Minibinder design against a NifU N-terminal domain protein

The starting design is a helical minibinder of 76 residues that lays its first two helices against a patch of helices and loops on the target. That target is the NIF system FeS cluster assembly NifU N-terminal domain-containing protein from Candidatus Paceibacterota, and the sequence used may be one domain of it. Nothing here is measured experimentally: all structures and effects on binding are computed predictions.

Target sequence: MDDLYHEELLEAARNPHNKGQLPDADLSSPPATNSCGDSCHIFLKLSDDKRSISTLSWEGTGCVISTASLSLLSDHIRGKKVIEVLAWDEQTLLGWLGIESFSTARKKCLLLGLNTVQKLLAKT

Starting design: NEVEELLLELAKLLFEFRMKASSSKQERARRRAYKIVERIMKEDDEKEKKKLAKKGIKTLKKKIKEADEEAAKANN

Predicted complex (target, then binder):
């Protein structure tokens, strides 16, 4: 049922990947927050030609959804083209989780990390 | 490479439209735009990709302008 968290979401939140600061990042965000009280700070390392993402590292605190989203984002983004990442949306993230849809409140948690990354990439 | 710069601009506009789409009508338009951009990025013919990217940029700029105008009317 939609009231139960999917196993993929719970696993990602329980064992978050790529959490930590990245001192030599090519791009870093100011701390980003949402109305739910989640926070994140994104660090990106780009490829030599700056057309792909080499690594995403992150810090933050938040709910299960925001933590899982950041963890999965950090894995899926590795090696992806900047152009491709800028075209990701909530359906992309929900597909990774195997979830069809979220409420408006849960979407805010889901999208905090992605929106933060895309804002950084859009400035380049 | 001119094609890659056009695709980058297209992707940036797609992101901008996503952040601005607020109504059900605009959200459906945004989802269609996402699928069209995805198809453009998968096009193998570089001349066709360039042509499609230029058209997509014009279309997205128009959609963004319409979304801005709708938001301004809602505030009045």
């Amino acid at each position: 049922m939609d009231d139960l968290y999917h196993e993929e979401l719970l696993e990602a939140a329980r064992n978050p990947h790529n959490k930590g600061q990245l001192p030599d990042a090519d791009l870093s965000s100011p701390p980003a927050t949402n109305s739910c009280g989640d926070s994140c700070h994104i660090f990106l390392k780009l490829s030599d030609d700056k057309r792909s993402i080499s690594t995403l590292s992150w810090e933050g605190t938040g709910c299960v959804i925001s933590t899982a989203s950041l963890s999965l984002l950090s894995d899926h983004i590795r090696g992806k083209k900047v152009i491709e990442v800028l075209a990701w949306d909530e359906q992309t993230l929900l597909g990774w989780l195997g979830i069809e849809s979220f409420s408006t409140a849960r979407k805010k948690c889901l999208l905090l990390g992605l929106n933060t990354v895309q804002k950084l990439l859009a400035k380049t | 490479n001119e094609v890659e710069e056009l695709l980058l601009e297209l992707a940036k506009l797609l992101f901008e439209f996503r952040m601005k789409a607020s109504s059900s009508k605009q959200e459906r338009a945004r989802r269609r735009a996402y699928k069209i951009v995805e198809r453009i990025m998968k096009e193998d013919d570089e001349k066709e990709k360039k042509k499609l990217a230029k058209k997509g940029i014009k279309t997205l700029k128009k959609k963004i302008k319409e979304a801005d105008e709708e938001a301004a009317k809602a505030n009045n």

On binder helix 1, L7, L8 and A11 gather around target I83, with A11 also meeting target L86 and L14 resting on target A87. Binder E4 forms a salt bridge with target R51, and binder K12 reaches target A122 and the backbone of T124. Binder F15 covers target Q118, K119 and A122. Binder R18 lies against target D89 and hydrogen bonds to N115 and Q118, while binder M19 also touches N115.

On helix 2, binder R30 pairs with target D89 and E90, and binder R31 and E27 both sit near E90. Binder Y34 and M41 contact target A87 and I83, respectively. Each trial mutates the working design, meaning the best one so far, and is compared with it.

1. M41Q is predicted to bind worse than the starting design. The methionine on binder helix 2 rests against target I83, whereas glutamine makes no lasting contact. A polar amide is probably a poorer partner for the isoleucine side chain in this setting. The mutation is dropped.

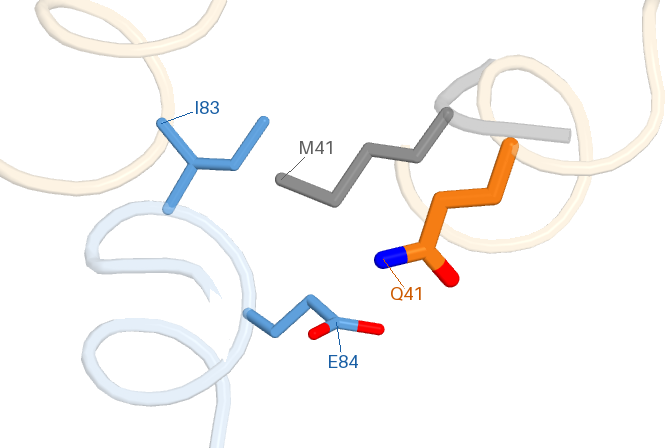
Binder M41Q, with the old side chain in gray, the new one in orange, and target I83 and E84 in blue. The close-ups each come from a single predicted structure, whose polar contacts are dashed; the discussion ignores those that don't recur across predictions.

2. E4D with M41L is inferior by the score. Aspartate keeps the salt bridge to target R51, and leucine still lies against target I83, so the contacts do not explain the decline. Both replacements have less reach and may fit less comfortably, but their effects cannot be separated. Neither is kept.

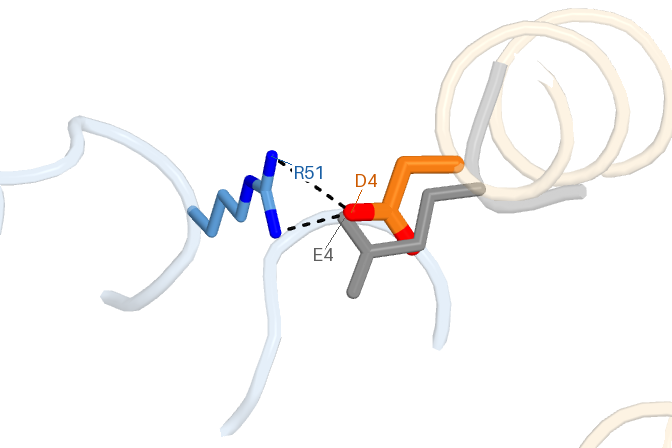
Binder E4D beside target R51.

3. F15A is predicted to leave binding about the same. The ring on binder helix 1 spans target Q118, K119 and A122, while alanine contacts L86 and Q118. Binder M19 gains target K119, and binder L7 loses target I83. The large aromatic group appears dispensable, but with no clear gain the starting design remains the working design.

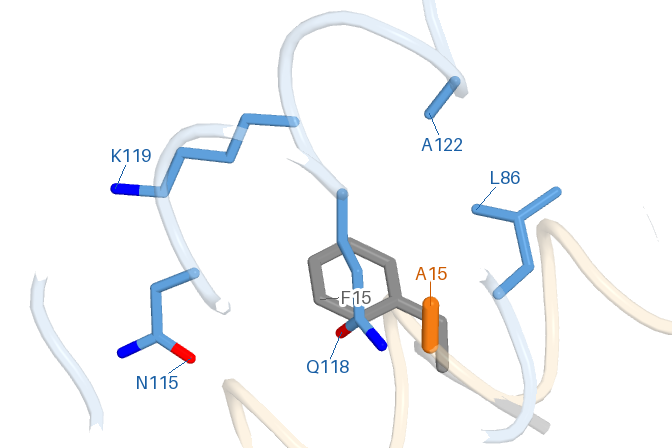
Binder F15A with target L86, N115, Q118, K119 and A122.

4. A11F, F15Q and R31H together are predicted to destabilize the complex greatly. The variant cannot be placed reliably on the target, so its contacts are unknown. Binder A11 normally sits against target I83 and L86, where a phenyl ring may not fit, and a mostly neutral histidine would be a poor substitute in the salt bridge from binder R31 to target E90. No one mutation can be blamed, and all are discarded.

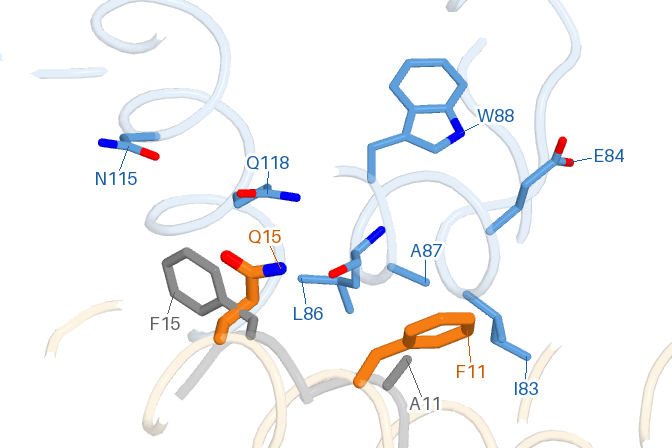
Binder F15Q and A11F, overlaid on the earlier design's pose, with target I83, L86, A87, N115 and Q118.

5. A11V plus K12Y is expected to hurt badly, and no trustworthy binding arrangement emerges. Valine adds branched bulk where alanine meets target I83 and L86. Tyrosine replaces a flexible lysine that lies along target A122 and hydrogen bonds to the backbone of T124. Either could disturb the seating of helix 1, and the working design stays as it is.

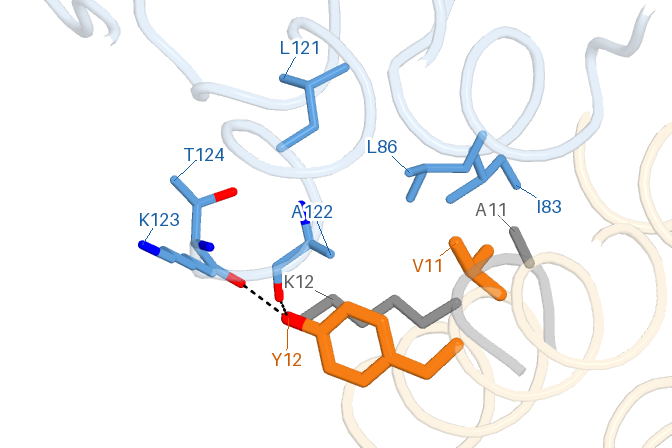
Binder K12Y and A11V near target I83, L86, A122 and T124.

6. With A11V, K12L and F15Y, the design is predicted to bind far worse. Valine retains target I83 and L86, and leucine touches L86 and A122 but cannot make lysine's hydrogen bond to T124. Tyrosine keeps only target Q118. Elsewhere, binder M19 loses target N115 and binder M41 gains target E84. Crowding at position 11 or the missing hydrogen bond may be responsible, though neither is isolated. The set is rejected.

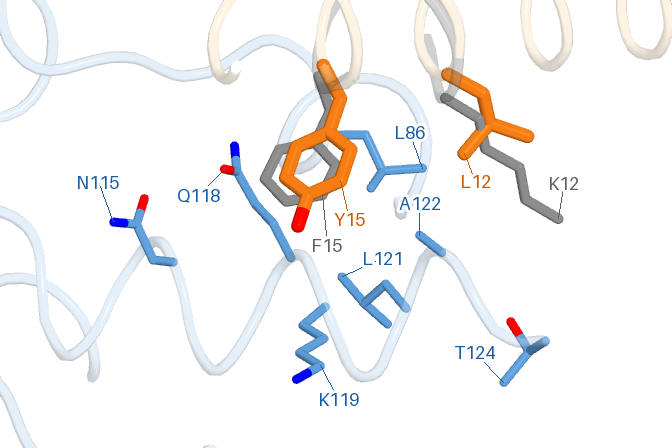
Binder F15Y and K12L with target L86, Q118, K119, A122 and T124.

7. E4R, L8I and R31K are far inferior by the score, leaving the binder's placement uncertain. E4R puts a positive charge where glutamate pairs with target R51, so repulsion is a plausible cause. L8I also reshapes a side chain that meets target I83, and R31K shortens one that pairs with target E90. None is carried forward.

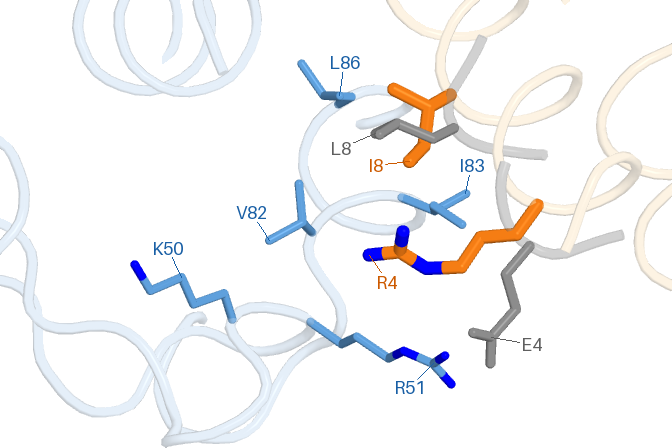
Binder E4R and L8I with target K50, R51, V82, I83 and L86.

8. The combination of E27K, Y34R and G56H is predicted to be strongly destabilizing and is not kept. There is no dependable model of its interface. Lysine at binder position 27 might have eased repulsion from target E90, but arginine replaces a ring that rests on target A87. Binder G56, on helix 3, has no regular contact with the target, so histidine there could act through the binder's own fold. The cause is unresolved.

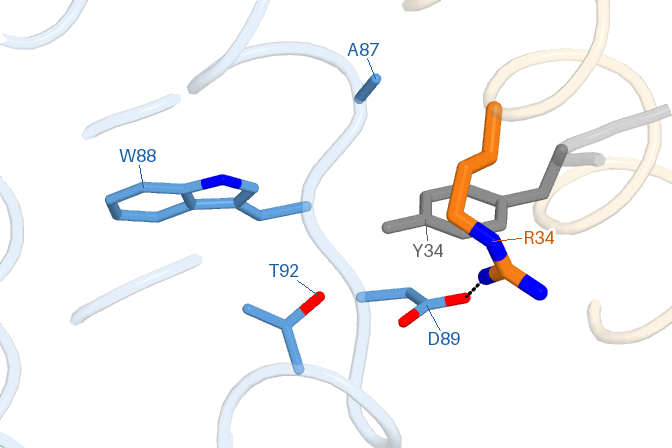
Binder Y34R with target A87, W88, D89 and T92.

9. R30D alone is predicted to make binding much worse. Arginine on binder helix 2 forms salt bridges with target D89 and E90, and aspartate holds on to neither. The change spreads to helix 1, where binder L7, L14 and R18 lose their respective contacts with target I83, A87 and N115, although K12 and R18 gain other hydrogen bonds. An acid facing two acids probably shifts the whole binder. The working design keeps R30.

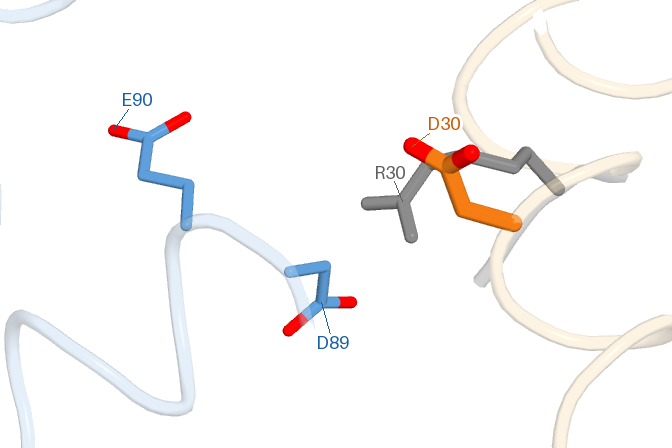
Binder R30D beside target D89 and E90.

10. L14M and R18W are expected to hurt severely, and the variant has no credible docked position. Binder R18 normally hydrogen bonds to both target N115 and Q118 while lying against D89, an arrangement that a rigid, uncharged indole is unlikely to reproduce. Replacing binder L14, which covers target A87, may contribute too. Both mutations are dropped.

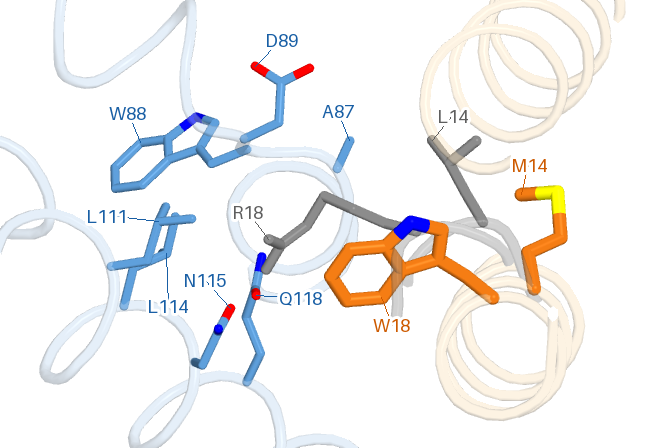
Binder R18W and L14M with target A87, D89, N115 and Q118.

11. E4Q with R30Q is predicted to destabilize the complex. Binder Q4 only brushes target R51 and I83, and binder Q30 only grazes target D89, so salt bridges disappear at both ends of the interface. The glutamines seem to give up charge pairing without supplying close contact in return. The starting design is still the working design.

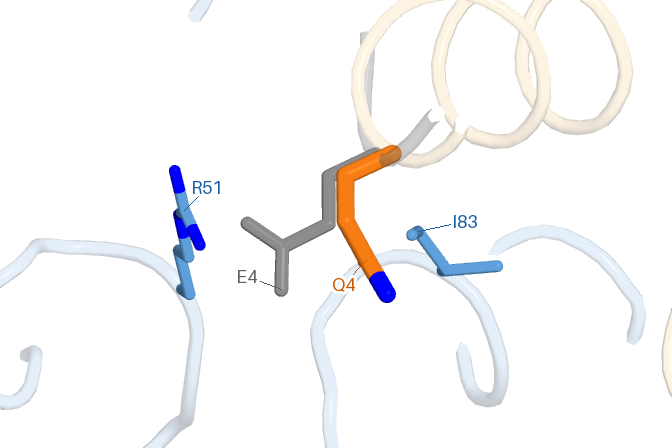
Binder E4Q near target R51 and I83.

12. F15A, Y34Q and M41Q together are predicted to bind better, and this variant becomes the working design. Binder A15 contacts target L86 and Q118, and binder M19 extends to target Q118 and K119. Where tyrosine simply rested on target A87, Q34 hydrogen bonds to its backbone. Binder Q41 makes only glancing contact with target I83. Since F15A alone is neutral and M41Q alone is unfavorable, Y34Q is a likely contributor, but it is not tested alone and the mutations may depend on each other.

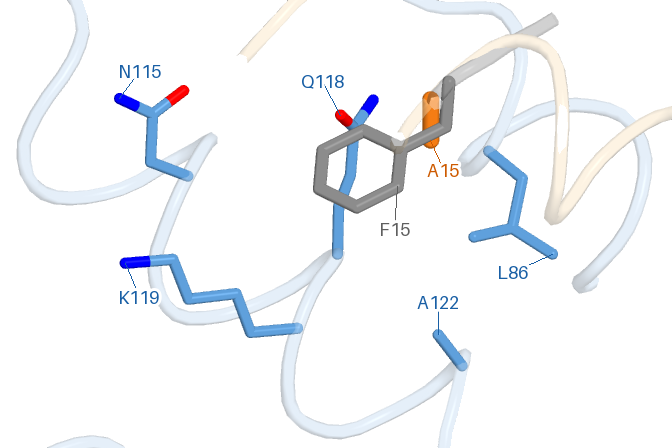
Binder F15A among target L86, N115, Q118, K119 and A122.

13. E4P, R18K and Q34A give a design that is far inferior by the score and cannot be positioned with confidence. Proline removes the charge that pairs with target R51 and may disturb helix 1. Lysine stays positive but lacks arginine's broad hydrogen-bonding group for bridging target N115 and Q118. Alanine cannot make the side-chain bond to the backbone of target A87. Any of these losses could matter, and none of the mutations is adopted.

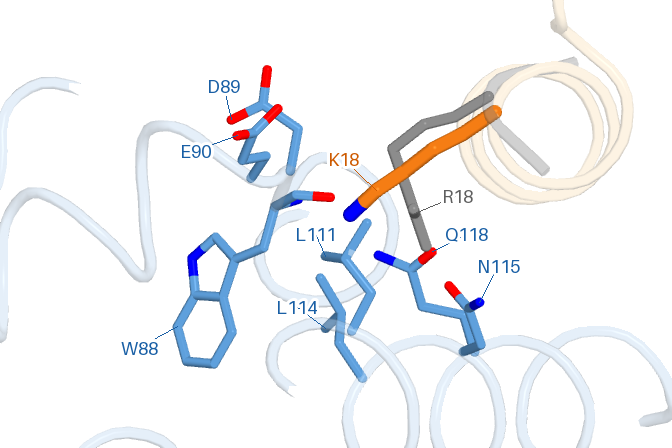
Binder R18K, overlaid on the earlier design's pose, with target D89, N115 and Q118.

14. A11G, R39K and G56A are about level with the working design by the score. Glycine gives up alanine's contact with target I83 and only skims L86. Binder positions 39 and 56 do not engage the target before or after. In this combination a smaller residue at position 11 seems tolerated, in contrast to the sets that enlarge it. The working design is unchanged.

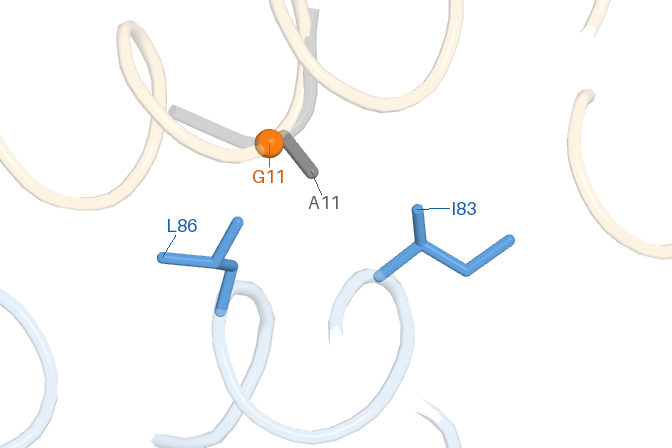
Binder A11G beside target I83 and L86.

15. M19K is expected to hurt binding. The methionine on binder helix 1 lies across target N115, Q118 and K119, whereas lysine keeps just a faint contact with N115. An uncharged side chain probably suits the carbon-rich stems of these polar residues, and a positive charge may also be repelled by K119. Methionine stays.

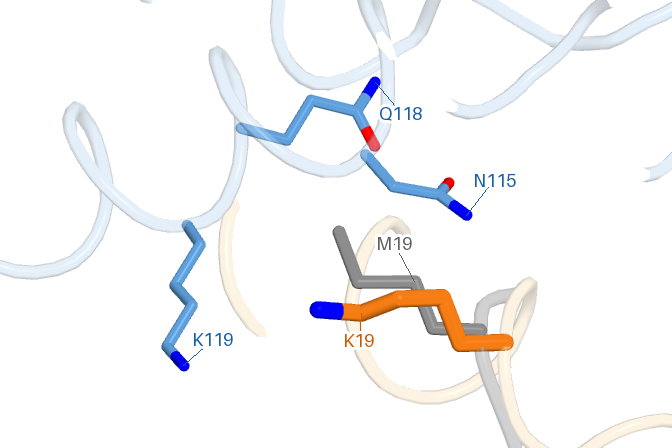
Binder M19K with target N115, Q118 and K119.

16. R30Y is predicted to stabilize the complex and joins the working design. Tyrosine gives up the salt bridge to target D89 but still lies against that residue. Binder Q34 gains a hydrogen bond to D89, while binder M19 loses target Q118. A positive charge is evidently not required at position 30 in this background. Given that aspartate and glutamine lose most or all contact here, what matters may be a side chain large enough to cover D89 without repelling it.

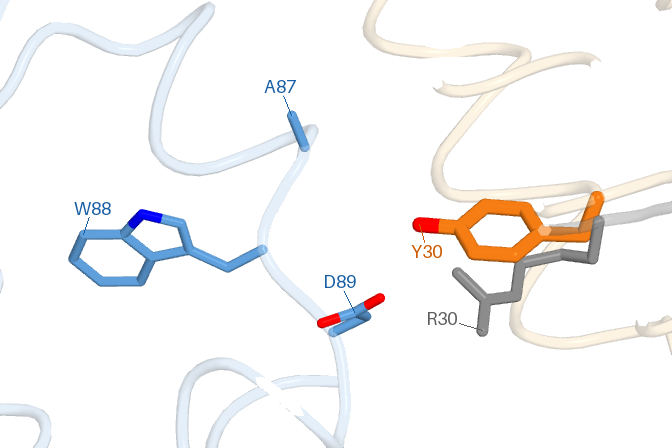
Binder R30Y with target A87, W88 and D89.

17. E27Q with E38I is superior by the score, and both mutations are carried forward. Binder position 27 has no persistent target contact on either side of this change, and I38 adds only a light touch on target A87. The clearer gains are elsewhere: binder L7 meets target I83, and binder K12 and Q41 hydrogen bond to the backbones of target A122 and I83, respectively. Removing two negative charges from helix 2 may let it settle against an acidic stretch of the target, though each mutation's share is unknown.

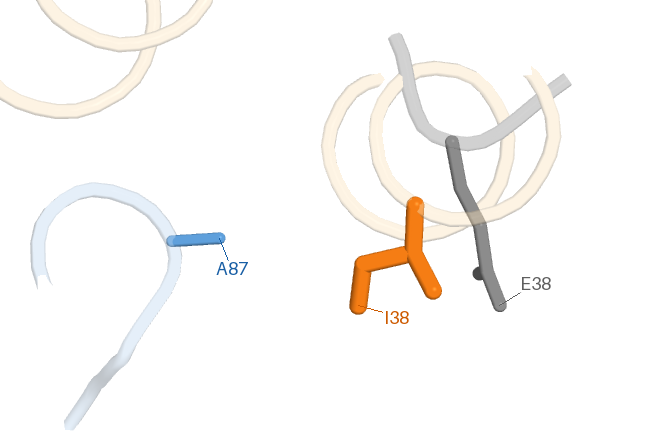
Binder E38I near target A87.

18. M19L and R31E are expected neither to help nor to hurt appreciably. Leucine keeps target N115 and K119 but loses Q118, and binder K12 loses its hydrogen bond to the backbone of target A122. Binder position 31 does not engage the target here as either arginine or glutamate, which may explain why the charge reversal is tolerated. Neither mutation is adopted.

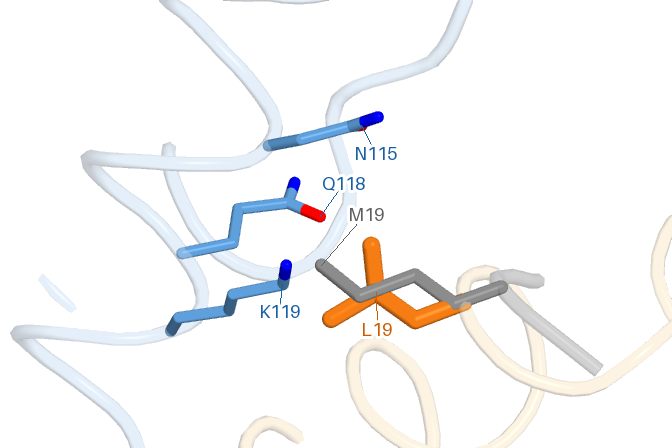
Binder M19L with target N115, Q118 and K119.

The best design overall is the one from trial 17, which carries F15A, E27Q, R30Y, Y34Q, E38I and M41Q. It is predicted to bind far better than the starting design, and its interface is modelled with confidence.

Final design: NEVEELLLELAKLLAEFRMKASSSKQQRAYRRAQKIVIRIQKEDDEKEKKKLAKKGIKTLKKKIKEADEEAAKANN

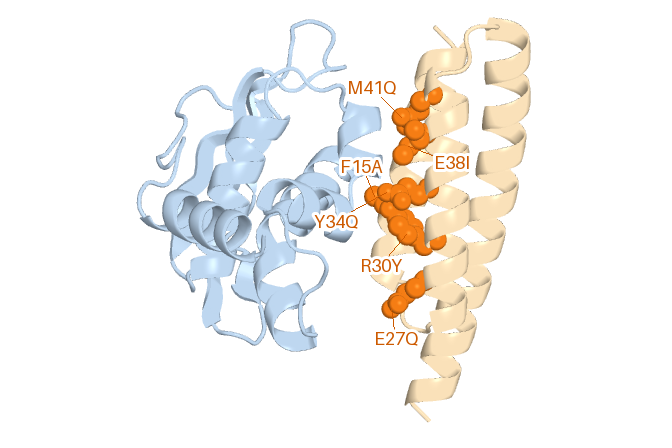
The whole final complex, with the target in pale blue, the binder in pale orange, and side chains that differ from the start as orange spheres.

The predictions favor a binder that covers target I83, L86 and A87 with a compact nonpolar surface, here L7, L8, A11 and L14. Binder position 11 is best left small, since every variant that enlarges it fares much worse, although always alongside other mutations. Alanine is enough at position 15. Position 19 suits a nonpolar chain such as methionine, or apparently leucine, laid over target N115 and K119.

Around that center, the favored designs keep binder E4 paired with target R51, binder K12 bonded to the target backbone at A122 and T124, and binder R18 bridging target N115 and Q118. The evidence for these three comes from combined mutations. On helix 2, the predictions favor uncharged side chains: tyrosine at position 30 against target D89, glutamine at 34 bonding to D89 and the A87 backbone, and glutamine at 41 bonding to the I83 backbone. That last glutamine is unfavorable as a lone change to the starting design.

The models argue against an acid at binder position 30 and a lysine at 19. With less certainty, they also disfavor a positive charge at 4, added bulk at 11, replacing K12 or R18, and giving up a salt bridge without providing close contact in its place.